Design review of a minibinder against a DUF2577 family protein

The target was a DUF2577 family protein from Eubacteriales, possibly a single domain of it: MEDNPYSSFWQAIRQEIAEQRIPANVTGTVTSAAPLKIKMGNIELDQNDVKVNALLRGDDALRLGDTVLMTPRGDQQLFYVLCKVVGA

The starting design was a 68-residue minibinder: SMSEELMLEAPTMLAKAERALPNPSKKDMKEIMKKLRALKKALKEGTPEEKEEKFSELQDAVEEAVNN

All structures and binding outcomes here were predicted by computer, and none was measured in an assay.

The first mutant made the swap K40L in binder helix 2, where Lys40 had no assignable contacts because the starting design could not be placed reliably on the target. It scored about level with the start and was dropped. Trading a charge for a hydrophobic side chain left the placement uncertain.

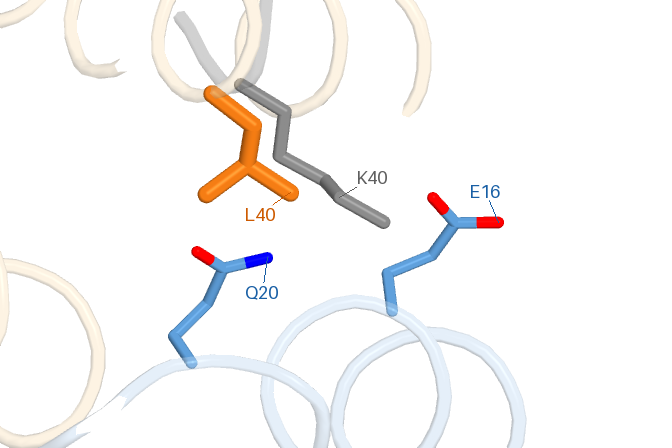
K40L is shown with the old side chain in gray, the new one in orange and target Glu16 and Gln20 in blue. Each close-up shows one of several predicted models, with close polar atoms joined by dashes; the text counts only contacts that most of the models share.

E18R reversed the charge of binder Glu18 in helix 1, whose partners were likewise unknown. There was no clear predicted gain or loss, and no dependable binding mode emerged, so the starting design stayed.

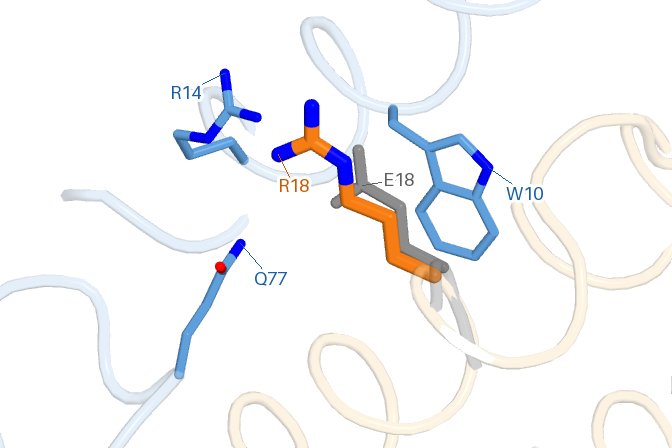
E18R is shown with target Trp10, Arg14 and Gln77.

The next mutant combined T12V in helix 1 with M29L in helix 2, two binder positions without defined contacts. It was inferior to the start by the score and was discarded. With the complex still unsettled, the loss could not be traced to either swap.

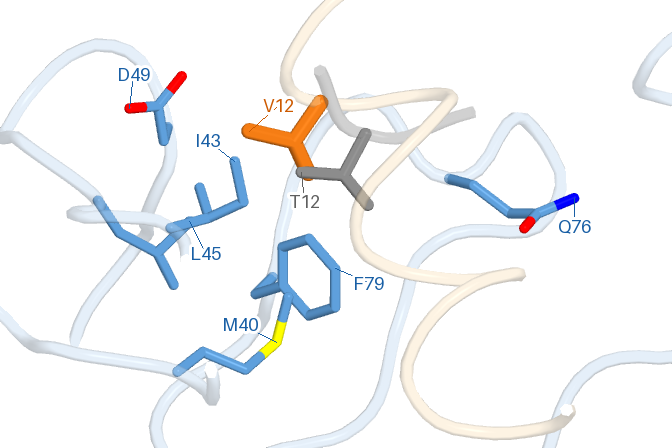
T12V is shown with target Met40, Ile43, Leu45, Asp49, Gln76 and Phe79.

E18Y put an aromatic ring in place of binder Glu18. This mutant scored below the start, which remained the best design so far. Its position on the target was too uncertain to suggest a reason.

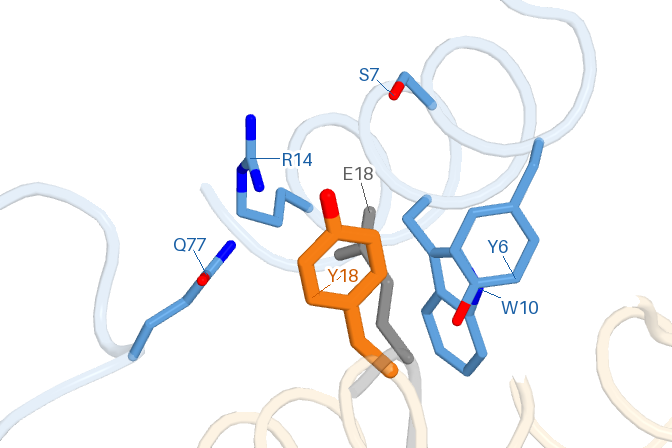
E18Y is shown with target Tyr6, Ser7, Trp10, Arg14 and Gln77.

E5D and P11L together shortened binder Glu5 and replaced Pro11, both in helix 1 and neither with known partners. The predicted gain was large, and the mutant became the best design so far, carrying both swaps forward. The binder now had a defined place on the target, with Leu11 against target Ile17, Ile22 and Gln76, and Asp5 only grazing target Pro23. Proline lacks the backbone amide hydrogen that a helix uses, so leucine probably repaired helix 1 while offering a nonpolar surface to the two isoleucines. Neither swap was tested alone, however, so the credit belonged to the pair.

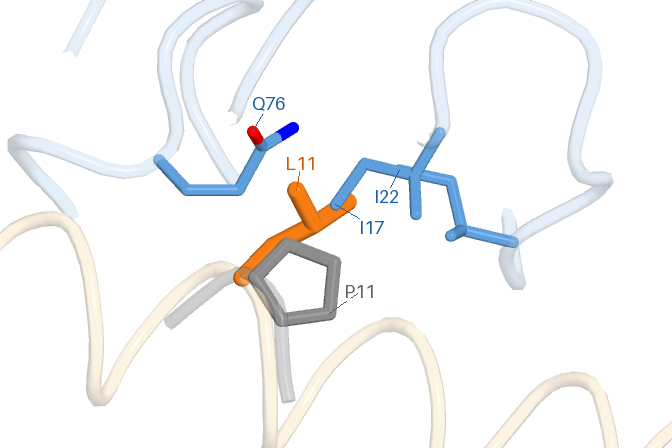
P11L is shown with target Ile17, Ile22 and Gln76.

M7F changed binder Met7 in helix 1, which lay against target Ile17, Gln20 and Ile22. The modelled interaction got weaker, and methionine was retained. Phenylalanine reached the same residues, so the contacts did not explain the loss, though a rigid ring may have fitted less comfortably than a flexible chain.

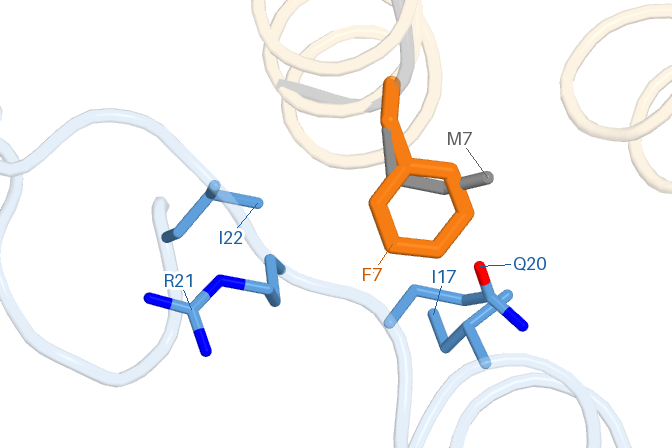
M7F is shown with target Ile17, Gln20, Arg21 and Ile22.

A15P replaced binder Ala15, a helix 1 residue that rested on target Gln77. The mutant scored far below the best design so far and was set aside. Pro15 still met Gln77, but binder Arg19 lost its salt bridge to target Asp49, and binder Met7 and Met33 left target Ile22 and Ala12, respectively. Although some contacts formed elsewhere, proline probably distorted the helix and shifted the side chains it presented.

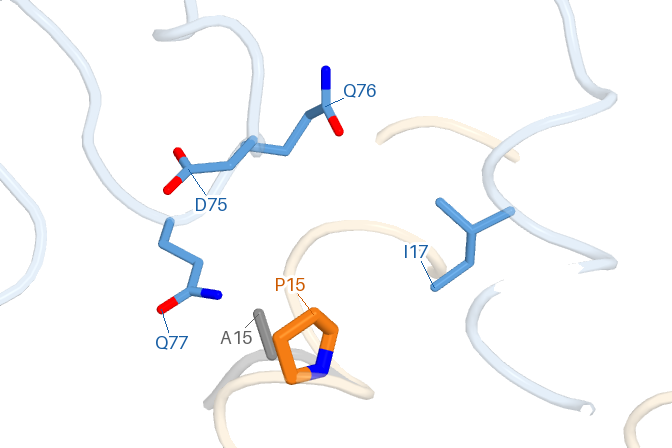
A15P is shown with target Ile17, Asp75, Gln76 and Gln77.

In helix 2, R37K altered binder Arg37, which leaned on target Glu16 and formed a salt bridge with it. Predicted binding was essentially unchanged, and arginine stayed. Lysine kept the contact without the salt bridge, suggesting that this particular charge pair contributed little.

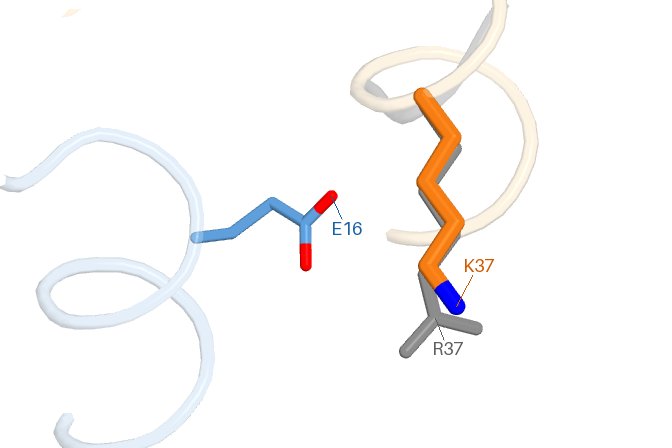
R37K is shown with target Glu16.

E4R and L36I came as a pair. Binder Glu4 in helix 1 had touched target Arg21 and Ile22, while binder Leu36 in helix 2 had covered target Ile13, Glu16 and Ile17. The result was a large predicted loss, and neither swap was kept. Arg4 hydrogen-bonded to the backbone of target Arg21 and met Pro23, while Ile36 no longer reached Ile13. Binder Met7 also lost target Ile17 and Ile22. Either a positive charge beside Arg21 or a beta-branched side chain in helix 2 could have unsettled the packing, but their effects could not be separated.

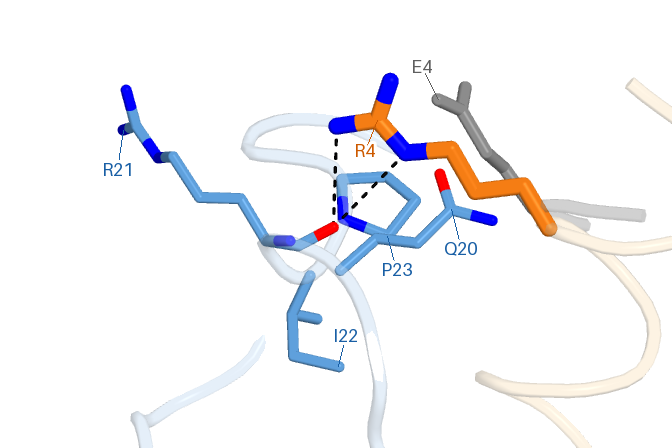
E4R is shown with target Gln20, Arg21, Ile22 and Pro23.

E4W changed binder Glu4 alone, at its contact with target Arg21 and Ile22. This mutant was expected to be a much weaker binder and was dropped. Trp4 touched only Arg21, binder Met7 came away from target Ile22, and the distant binder residues Ala17 and Pro24 both lost target Trp10. The bulky indole may have tilted the helix enough to disturb its other end.

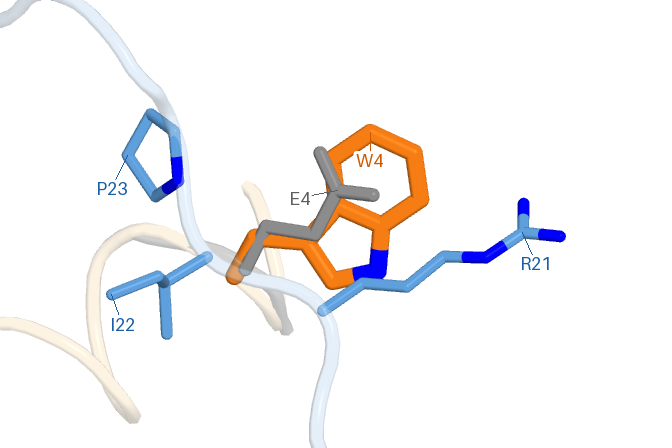
E4W is shown with target Arg21, Ile22 and Pro23.

E4L placed leucine at the same binder position. The score hardly moved, so Glu4 remained. Leu4 kept target Arg21 and Ile22 and added Pro23, while other binder contacts slipped, including that of Met7 with target Ile17. The negative charge therefore appeared dispensable, and the trouble with tryptophan more likely lay in its size or shape.

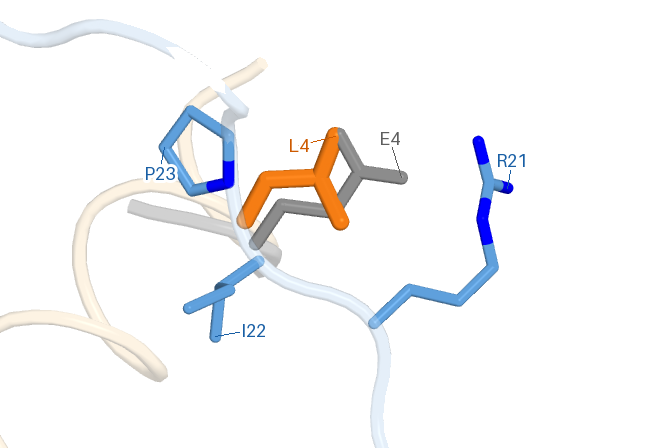
E4L is shown with target Arg21, Ile22 and Pro23.

Another mutant joined L8D with L11F in helix 1. Binder Leu8 had nestled among target Ile22, Pro23, Val26, Met40, Pro72 and Phe79, and binder Leu11 had met target Ile17, Ile22 and Gln76. The modelled interaction became far weaker, and both leucines were retained. Asp8 only brushed target Gln76, while Phe11 lay against target Glu16, Ile17 and Gln20. Burying a carboxylate in a hydrophobic pocket is costly, which probably explained the lost pocket contacts, although the larger ring at position 11 may have shared the blame.

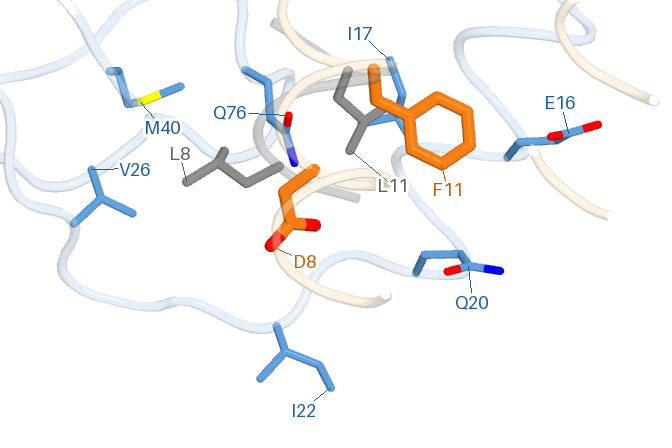
L8D and L11F are shown with target Glu16, Ile17, Gln20, Ile22, Val26, Met40 and Gln76.

M29Q gave a polar side chain to helix 2, where binder Met29 had rested on target Phe9. The mutant was superior by the score and became the best design so far. Gln29 still lay against Phe9, while binder Leu14 lost target Ile13 and binder Gln59 lost a hydrogen bond to the backbone of target Asn42. These contacts did not account for the gain. Glutamine may have suited a partly exposed site, covering the ring while its amide faced water.

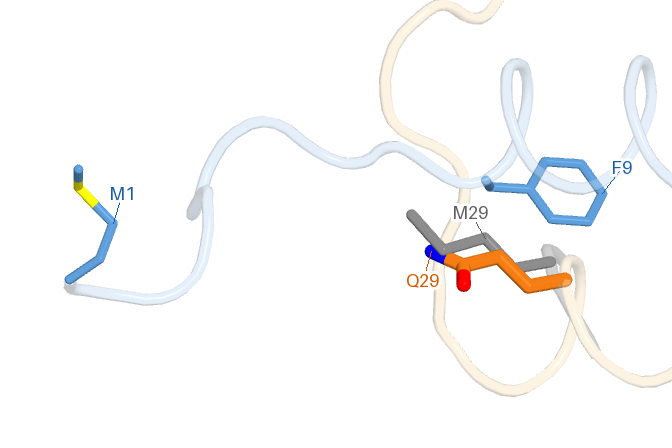
M29Q is shown with target Met1 and Phe9.

With Gln29 in place, L8Y changed binder Leu8 in the pocket lined by target Ile22, Pro23, Val26, Met40, Pro72 and Phe79. A large predicted loss followed, and the swap was discarded. Tyr8 kept most of those partners, exchanging Pro72 for Gln76, but binder Glu4 lost target Arg21 and Ile22, and binder Met7 also lost Ile22. The longer, hydroxyl-tipped side chain probably propped the start of helix 1 away from the target.

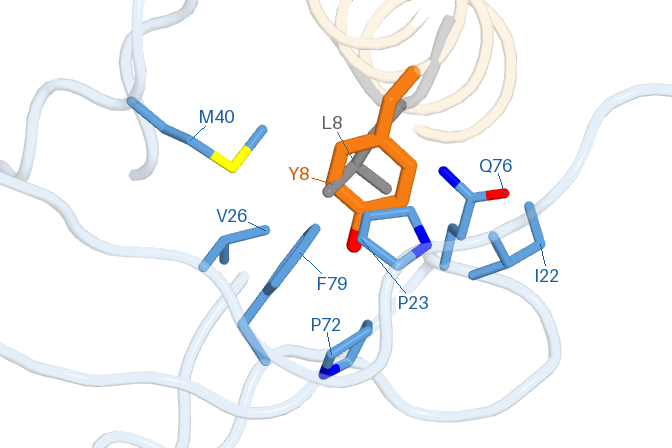
L8Y is shown with target Ile22, Pro23, Val26, Met40, Pro72, Gln76 and Phe79.

L8H and E52K changed the same pocket leucine along with binder Glu52 in helix 3, which had only skimmed target Asn42. This mutant was far inferior by the score and was not kept. His8 held target Pro23, Val26, Met40 and Phe79 but missed Ile22 and Pro72, and Lys52 found no lasting partner. Binder Glu4 again left target Arg21 and Ile22. A polar ring fitting poorly in the pocket would agree with the tyrosine result, though an effect of the charge reversal could not be excluded.

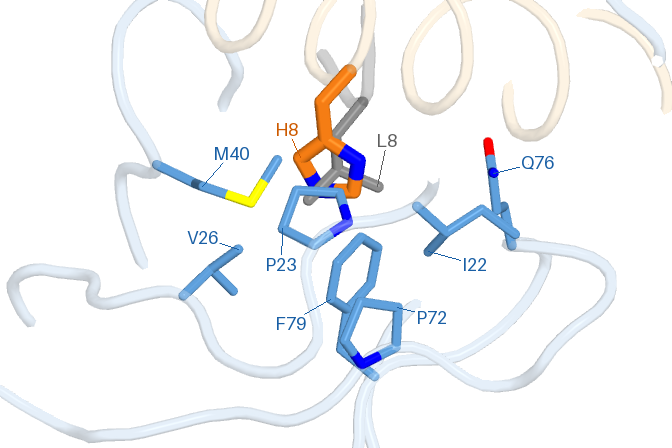
L8H is shown with target Ile22, Pro23, Val26, Met40, Pro72, Gln76 and Phe79.

L6G removed the side chain of binder Leu6 in helix 1, which had made only glancing contact with target Asn42. The mutant scored below the best design so far, so leucine stayed. Gly6 had no persistent target contact, binder Met13 lost target Ile43, and binder Glu4 shifted from target Ile22 to Pro23. Because leucine had offered so little directly, glycine's tendency to loosen a helix was the likelier cause.

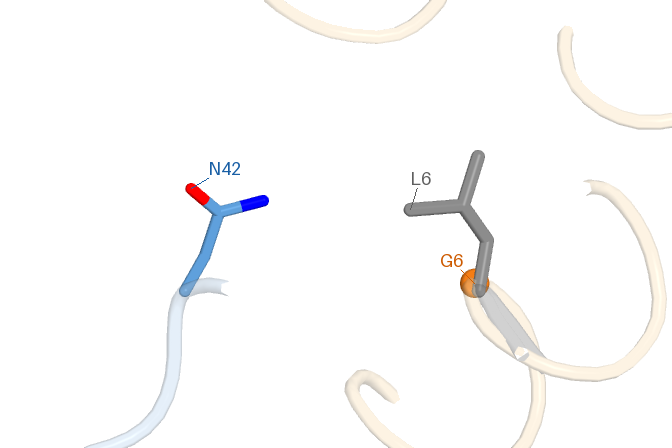
L6G is shown with target Asn42.

The best design overall carried E5D, P11L and M29Q, scored far above the start and had a confidently predicted interface. Its sequence was: SMSEDLMLEALTMLAKAERALPNPSKKDQKEIMKKLRALKKALKEGTPEEKEEKFSELQDAVEEAVNN

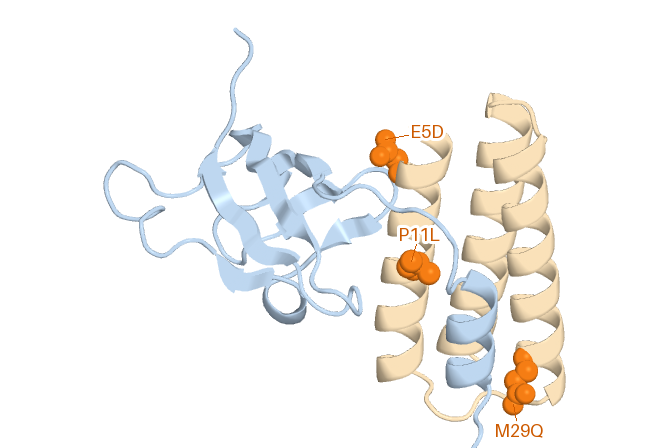
The whole final complex is shown with the target in pale blue, the binder in pale orange and the side chains that differ from the start as orange spheres.

Taken together, the predictions favored an unbroken helix 1 with aliphatic side chains facing the target's hydrophobic surface. Binder Leu8 filled the pocket around target Val26, Met40, Pro72 and Phe79, flanked by a flexible Met7 on target Ile17 and Ile22 and by Leu11 on target Ile17 and Gln76. In helix 2, binder Met33 and Leu36 covered target Ile13, and glutamine was preferred to methionine at position 29, against target Phe9.

Polar contacts bordered this core in the final model, though most were not tested individually. Binder Glu9 hydrogen-bonded to target Asn42, and the binder backbone at Leu21 and Pro22 hydrogen-bonded to target Trp10. Salt bridges joined binder Lys16 and Arg19 to target Asp49, binder Glu18 to target Arg14, and binder Arg37 and Lys40 to target Glu16.

The predictions tolerated leucine at binder position 4 and lysine at 37. They disfavored proline or glycine within helix 1 and aromatic rings at positions 4, 7 and 8. Aspartate and histidine at position 8 also fared badly, each alongside a second swap, which left leucine as the favored side chain for that pocket.